# Designing a minibinder for a PBP-family protein

The target is a phospholipid-binding protein of the PBP family. The binding site is made almost entirely of loops, and the binder is a helical miniprotein of 91 residues.

Target sequence: MTGIDLKSSAFHDHETIPRRHAMEGENVSPPLTWSGVPDRAEELALLCEDPDAPSGTFVHWLVTGIDPHTAGLPAGWAAPGSHPHTNGYGQSGWGGPQPPAGDRAHRYFFRLYALPGPVSIPDEATADEAHRVLDRQQLASGTLVGLYQR

Starting binder: RAREERERQIAIIEQGIRNQRGYARQFRGVDPELERQLEQALSDYEAALERARGSSARELRRVERRGMERLLALFDRVQAVAREQAAAARV

Computed backbone of the complex, before any changes:
């Protein structure tokens, strides 16, 4: 069972991410909740990526070192003690959607990983670099997909 | 109250400029003319912020709106070029 149940109170799976969370809006991280973290987990990692970006998969959010006993993050909040990595905009933490106007909606994959211990991921990791570490070491994972279109 | 609102709006704009400058780096080498226009638009946006620092939050939001509209239009154009280049490379 790899089933972490990852949800948001702001949008349902495969539904539109509210403009508030987009770069053109308030650029506030979306609220997330989850369940099903294995008891063995020593930390969680959270990744948000857009594989539909014109220049290749874009990293919107990468956070490591999340306390495995947390059950969510409110909108705009950082997990205490965690490490918010540099995102594709060159800034720490969440950077919201900014897809080209006229594209069909891009898919924003939120992935939560339960890990048996600390991981070593570069601060400015690409999506591929993050996946190589997280996919290999996970105890369980969950995915939530949001859509955004300009 | 007004001072706090102004300072919060300035911080929003400054963060926005940092995000957009970082985003522009993703498109280096795609189109030299659009790259130059993006840099000019970022510089002009910074200059507009500096001229408006003492203005009301409402005026600062106008500066943000104008600066972001120009940047978004340029990003849409450079992304279209990048997409065309990617499509051509697959042939």
């Amino acid at each position: 069972m790899t089933g972490i149940d990852l949800k948001s109170s702001a949008f349902h799976d495969h539904e539109t991410i509210p403009r508030r969370h987009a770069m053109e809006g308030e650029n506030v991280s979306p609220p997330l909740t989850w369940s099903g973290v294995p008891d063995r987990a020593e930390e969680l990692a959270l990744l948000c990526e857009d594989p539909d970006a014109p220049s290749g998969t874009f990293v919107h959010w990468l956070v490591t070192g999340i306390d495995p006993h947390t059950a969510g993050l409110p909108a705009g909040w950082a997990a205490p003690g965690s490490h918010p990595h540099t995102n594709g905009y060159g800034q720490s933490g969440w950077g919201g959607p900014q897809p080209p106007a006229g594209d069909r909606a891009h898919r924003y994959f939120f992935r939560l990983y339960a890990l048996p211990g600390p991981v070593s991921i570069p601060d400015e990791a690409t999506a591929d670099e993050a996946h190589r570490v997280l996919d290999r070491q996970q105890l369980a994972s969950g995915t939530l997909v949001g859509l955004y279109q300009r | 109250r007004a001072r706090e609102e102004r300072e919060r709006q300035i911080a929003i704009i400054e963060q926005g400029i940092r995000n957009q400058r970082g985003y522009a780096r993703q498109f280096r080498g795609v189109d030299p003319e659009l790259e130059r226009q993006l840099e000019q638009a970022l510089s002009d946006y910074e200059a507009a912020l500096e001229r408006a620092r003492g203005s009301s939050a409402r005026e600062l939001r106008r500066v943000e709106r104008r600066g972001m509209e120009r940047l978004l239009a340029l990003f849409d154009r450079v992304q279209a070029v990048a997409r065309e280049q990617a499509a051509a490379a697959r042939v």

At the outset, the binder's helix 1 lies against the target's M23, F58, G88, Y89 and Q98, while helix 3 meets P54, Q98, P100, A101, D103 and R150. Nothing here is measured in an experiment: all structures and outcomes are computational predictions.

Each design adds mutations to the template, meaning the best binder so far, and is compared with it. Mutations always refer to binder residues.

## G22H

What happens when histidine replaces G22 in helix 1?

The design ranks far worse. G22 only grazes the target's G88 and Y89, and with histidine there the model cannot place the binder reliably. Glycine has no side chain, so it may be what lets the helix sit close to this loop.

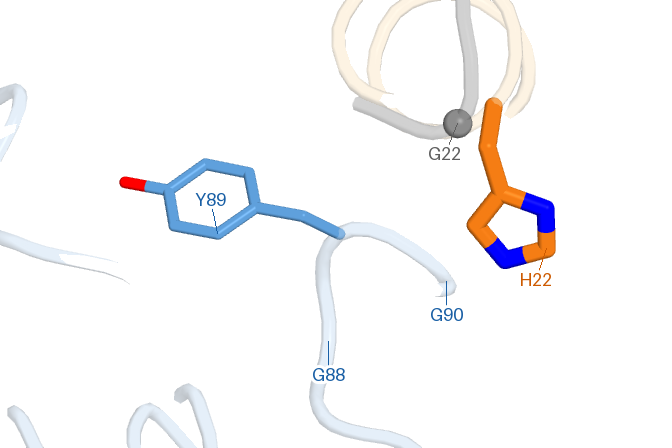
G22H beside the target's G88, Y89 and G90, with the old side chain in gray, the new one in orange and target residues in blue. Throughout, dashed lines are the polar contacts of just the one model drawn; some don't hold up in repeat predictions, and the text doesn't count them.

## G22R

How does arginine fare at the same position?

The modelled interaction gets much weaker, and again no dependable pose emerges. Arginine is more flexible than histidine, but both are large, which suggests there is little room beside the target's G88 and Y89. The template keeps G22.

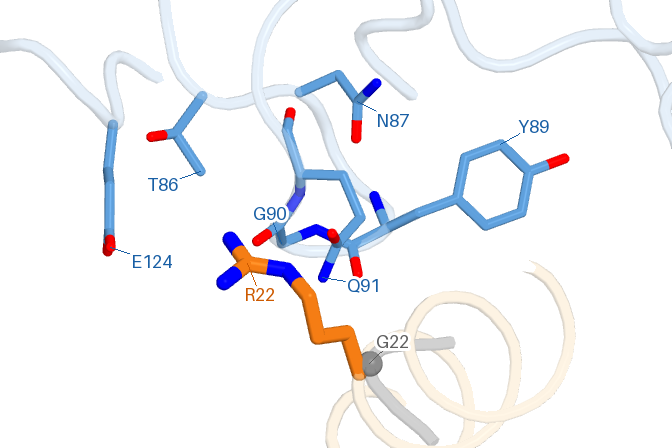
G22R laid onto the template's pose, near the target's N87, Y89, G90 and Q91.

## Y23F/R83N

What follows from phenylalanine at 23 in helix 1 and asparagine at 83 in helix 3?

This pair ranks worse. Y23 rests on the target's F58 and Y89, whereas F23, lacking the hydroxyl, leaves F58 and meets M23, Y89 and Q98. N83 keeps arginine's contact with the target's P54 but loses its salt bridge to D103. The binder also shifts, and its Q26 gives up a hydrogen bond to the backbone of the target's G88. Either mutation could be responsible.

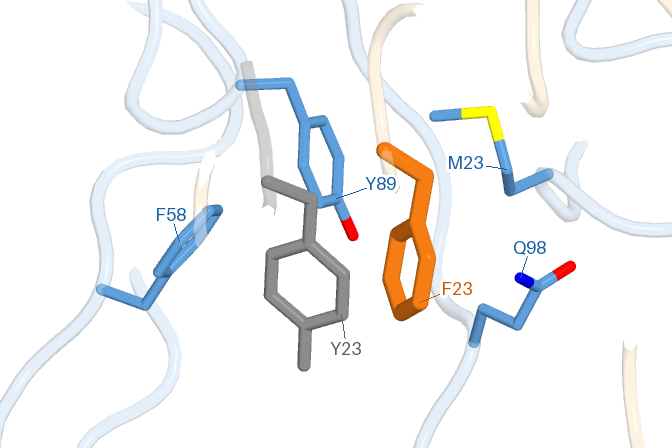
Y23F with the target's M23, F58, Y89 and Q98.

## R83D

What does reversing the charge at 83 do?

By the model, the binder is much less likely to bind, and its placement becomes uncertain. Aspartate puts a negative charge where R83 pairs with the target's acidic D103, so repulsion probably replaces attraction.

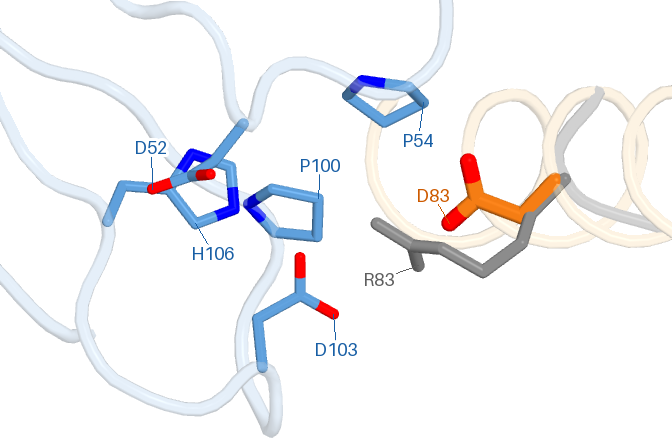
R83D laid onto the template's pose, near the target's D52, P54, P100 and D103.

## Q79F

How does phenylalanine compare with Q79 in helix 3?

The modelled interaction gets weaker. Both side chains lie against the target's P54 and P100. Aromatic rings often stack well on proline, and the unchanged contacts do not explain the drop.

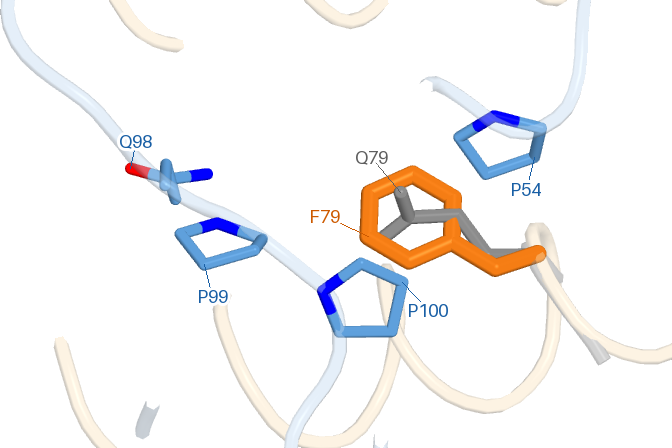
Q79F with the target's P54, Q98, P99 and P100.

## Y23D/Q79M

What comes of aspartate at 23 together with methionine at 79?

The result ranks far worse, with no trustworthy pose. Aspartate removes the ring that sits on the target's F58 and Y89 and brings a charge to that aromatic surface. This is a plausible cause, but methionine's effect beside the target's P54 and P100 cannot be separated from it.

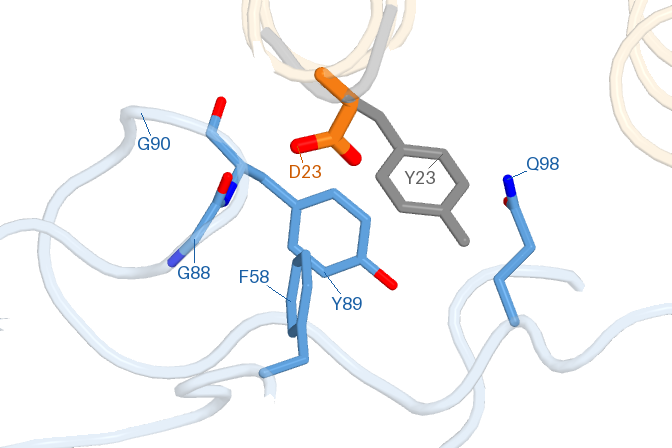
Y23D laid onto the template's pose, near the target's F58, Y89 and Q98.

## Q20F

What is the effect of phenylalanine in place of Q20 in helix 1?

Binding becomes much less likely, by the model, which finds no convincing arrangement for the complex. Q20 hydrogen-bonds to the target's Q98. A phenyl ring cannot make that bond, and its bulk may also be hard to fit.

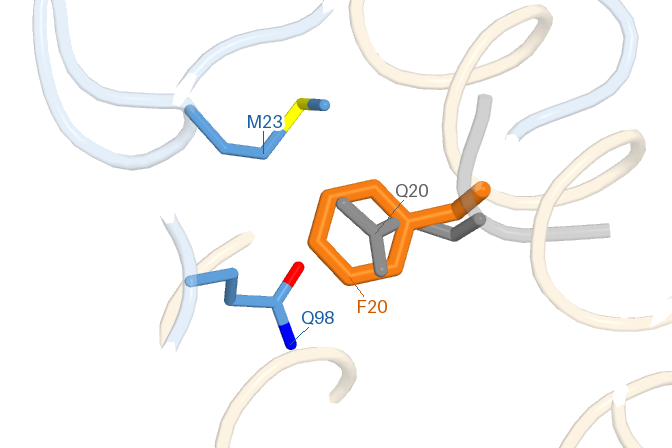
Q20F with the target's M23 and Q98.

## Q20S

And what about a small polar residue, serine, at 20?

It too ranks far worse and leaves the pose unresolved. Serine can form hydrogen bonds but is probably too short to reach the target's Q98. Position 20 seems to need both length and a polar tip.

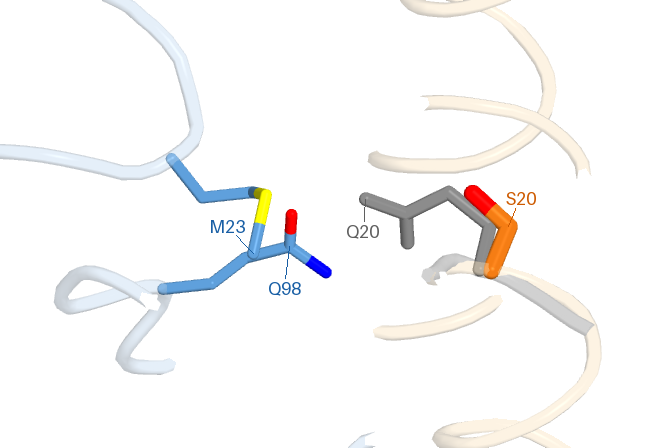
Q20S laid onto the template's pose, near the target's M23 and Q98.

## N19M/F75S

What do methionine at 19 in helix 1 and serine at 75 in helix 3 do together?

The modelled interaction gets stronger. N19 lies against the target's M23 and Y89, and M19 keeps those contacts while extending to Q91 and G95. A longer, nonpolar side chain plausibly fills this patch more fully. Position 75 only brushes the target's Q98 before and after, but neither mutation is tried alone, so the gain belongs to the pair. Both enter the template.

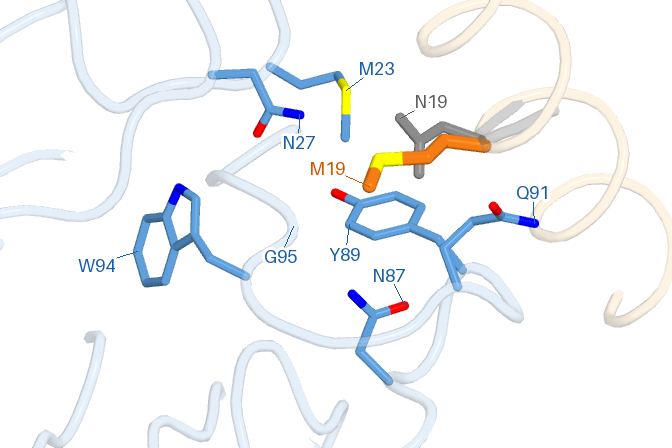
N19M with the target's M23, Y89, Q91 and G95.

## L72D

How does the new template respond to aspartate at 72 in helix 3?

It ranks far worse, and the binder no longer has a reliable position. L72 nestles against the target's Q98 and R150. Aspartate might in principle pair with that arginine, but the nonpolar bulk of leucine appears to matter more.

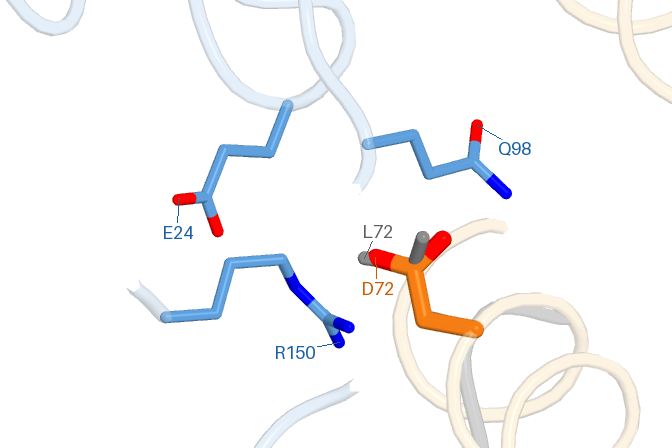
L72D laid onto the template's pose, near the target's E24, Q98 and R150.

## L72S

What if position 72 takes an uncharged serine?

The modelled interaction gets much weaker. The binder still docks, but S72 hardly reaches the target's Q98 and R150. With no charge introduced, lost packing is the likely explanation, and L72 stays.

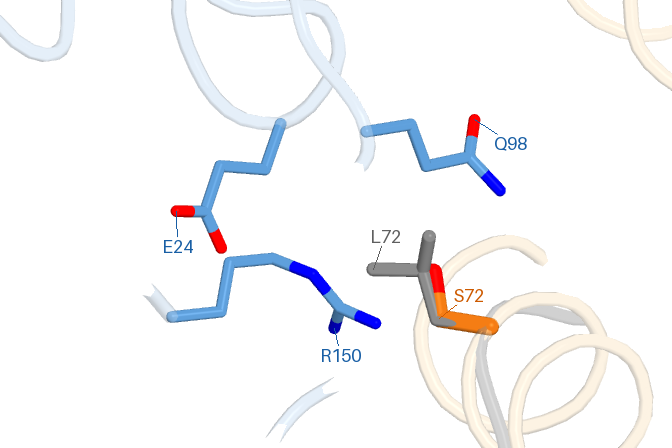
L72S with the target's E24, Q98 and R150.

## Q79H

How does histidine do at 79?

This design is more likely to bind, by the model. H79 lies on the target's P54 and P100, just as glutamine does, so the contacts alone do not account for the gain. A compact, polar ring may fit these prolines better than either glutamine or the larger, nonpolar phenylalanine. H79 joins N19M/F75S in the template.

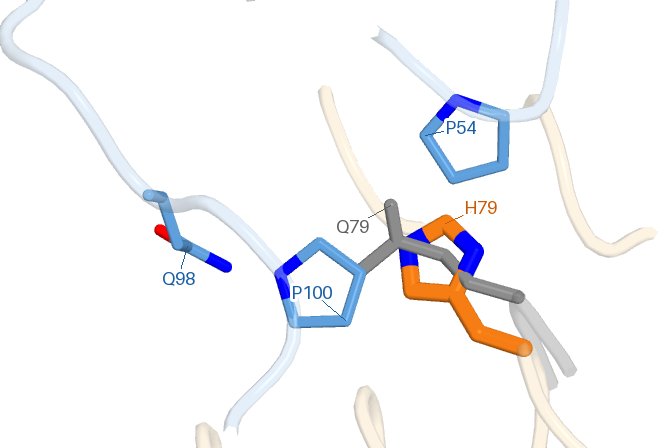
Q79H with the target's P54, Q98 and P100.

## D76W

What happens when tryptophan replaces D76 in helix 3?

The design ranks far worse, and the model settles on no firm pose. D76 rests against the target's A101, hydrogen-bonds to its backbone and forms a salt bridge with R150. Tryptophan has no carboxylate to make those bonds, and it probably crowds the loop as well.

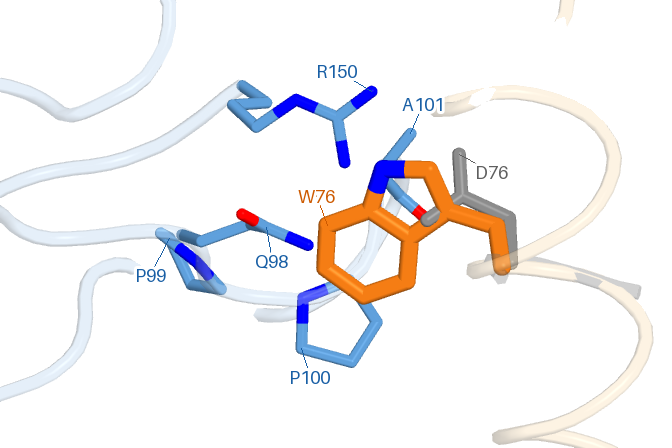
D76W laid onto the template's pose, near the target's P100, A101 and R150.

## Y23V

How does valine compare with tyrosine at 23?

Predicted binding gets much weaker, and the docking becomes unreliable. In this template, Y23 spans the target's F58, Y89 and Q98. Valine is nonpolar but likely too short to cover that surface, and its branched shape is also less suited to a helix.

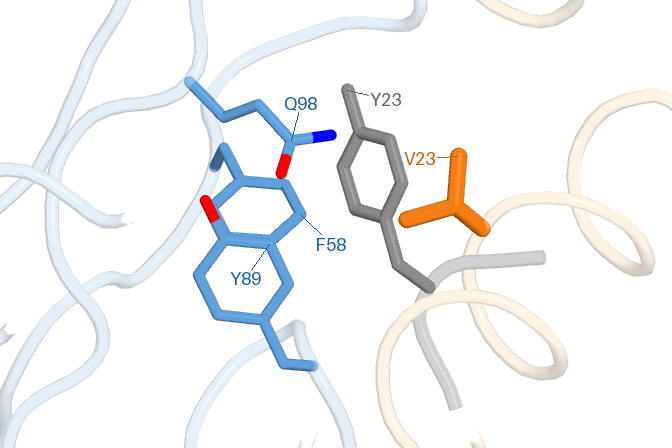
Y23V with the target's F58, Y89 and Q98.

## L72K/D76K

What do lysines at both 72 and 76 bring?

They make the binder much less likely to bind, by the model, and leave it without a credible pose. L72 and D76 both contact the target's R150, so the mutations trade packing and a salt bridge for positive charges near an arginine. Repulsion is a reasonable inference, though each lysine's share is unknown.

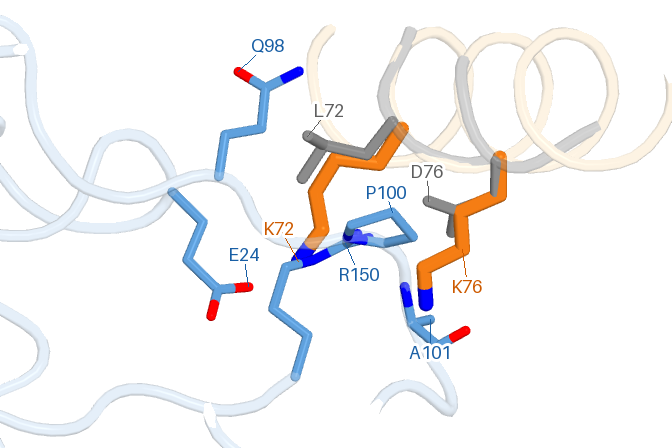
L72K/D76K laid onto the template's pose, near the target's Q98, A101 and R150.

## H79E

What changes with glutamate at 79?

The design ranks worse. Where histidine sits against the target's P54 and P100, glutamate makes only glancing contact. The prolines offer no partner for its charge, which may be why it stands off. The template keeps H79.

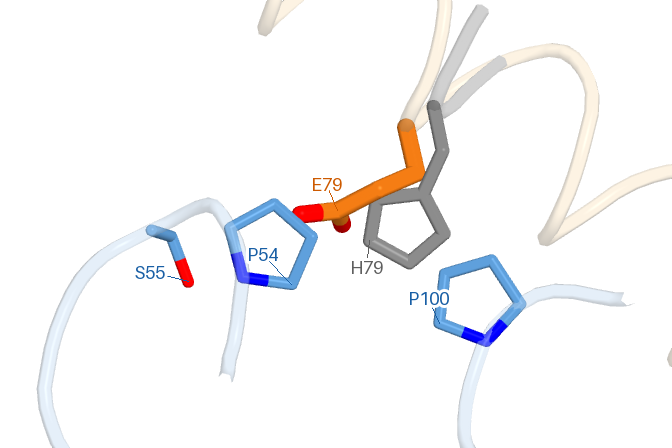
H79E with the target's P54, S55 and P100.

## E64R

What does swapping glutamate for arginine at 64 in helix 3 do?

The modelled interaction gets stronger. E64 scarcely meets the target's G25, while R64 hydrogen-bonds to its backbone. G25 lies between the acidic E24 and E26, so a positive side chain probably suits this loop better than a negative one.

Helix 1 gains contacts too: the binder's R8 forms a salt bridge with the target's E26, I12 rests against that same glutamate, and Q15 hydrogen-bonds to the target's N27. R64 is carried into the template.

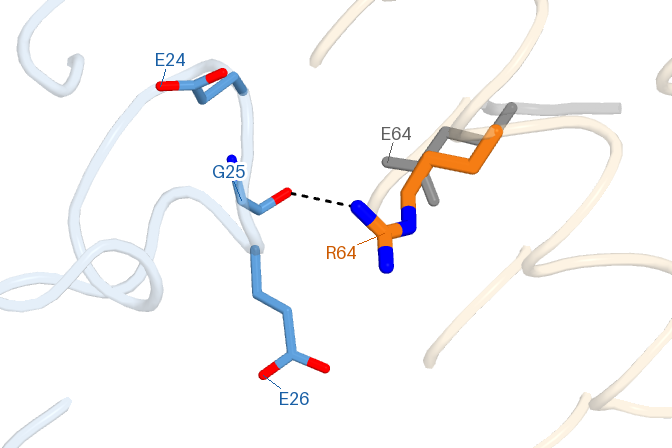
E64R with the target's E24, G25 and E26.

## Q20E/Y23W

How do glutamate at 20 and tryptophan at 23 fare together?

The pair ranks worse. E20 keeps the hydrogen bond to the target's Q98 and adds contact with M23. W23 still lies on the target's Y89 but loses F58 and Q98, and the binder's M68 comes away from the target's M23. The larger ring may fit poorly, although the new charge at 20 could also contribute.

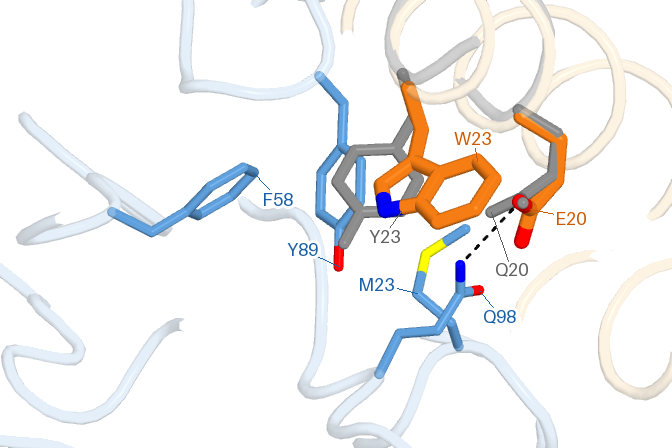
Q20E/Y23W with the target's M23, F58, Y89 and Q98.

## The resulting binder

The best design carries N19M/E64R/F75S/Q79H. It ranks far better than the starting binder, and the model is confident about its interface.

Final binder: RAREERERQIAIIEQGIRMQRGYARQFRGVDPELERQLEQALSDYEAALERARGSSARELRRVRRRGMERLLALSDRVHAVAREQAAAARV

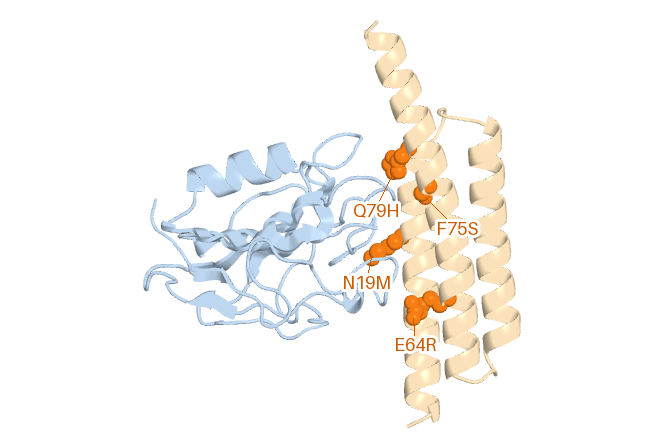
The whole final complex, with the target in pale blue, the binder in pale orange and the side chains that differ from the start as orange spheres.

## What does this target want from a binder?

On helix 1, the predictions favor tyrosine at 23 across the target's F58, Y89 and Q98, and a long, polar glutamine at 20 to bond with Q98. Glycine is preferred at 22, beside the target's G88 and Y89. Methionine at 19 covers the patch around the target's M23 and Y89, though its benefit is seen only together with S75. The binder's R8, I12, Q15, R18 and Q26 add supporting contacts but are never varied.

On helix 3, the predictions favor leucine at 72 against the target's Q98 and R150, and histidine at 79 on P54 and P100. They also favor charges that complement the target: arginine at 64 by the acidic loop around G25, aspartate at 76 facing R150, and arginine at 83 facing D103.

The model argues against large side chains at 22 and 76, short ones at 20, 23 and 72, phenylalanine at 20 or 79, and glutamate at 79. It also disfavors placing like charges opposite the target's D103 or R150.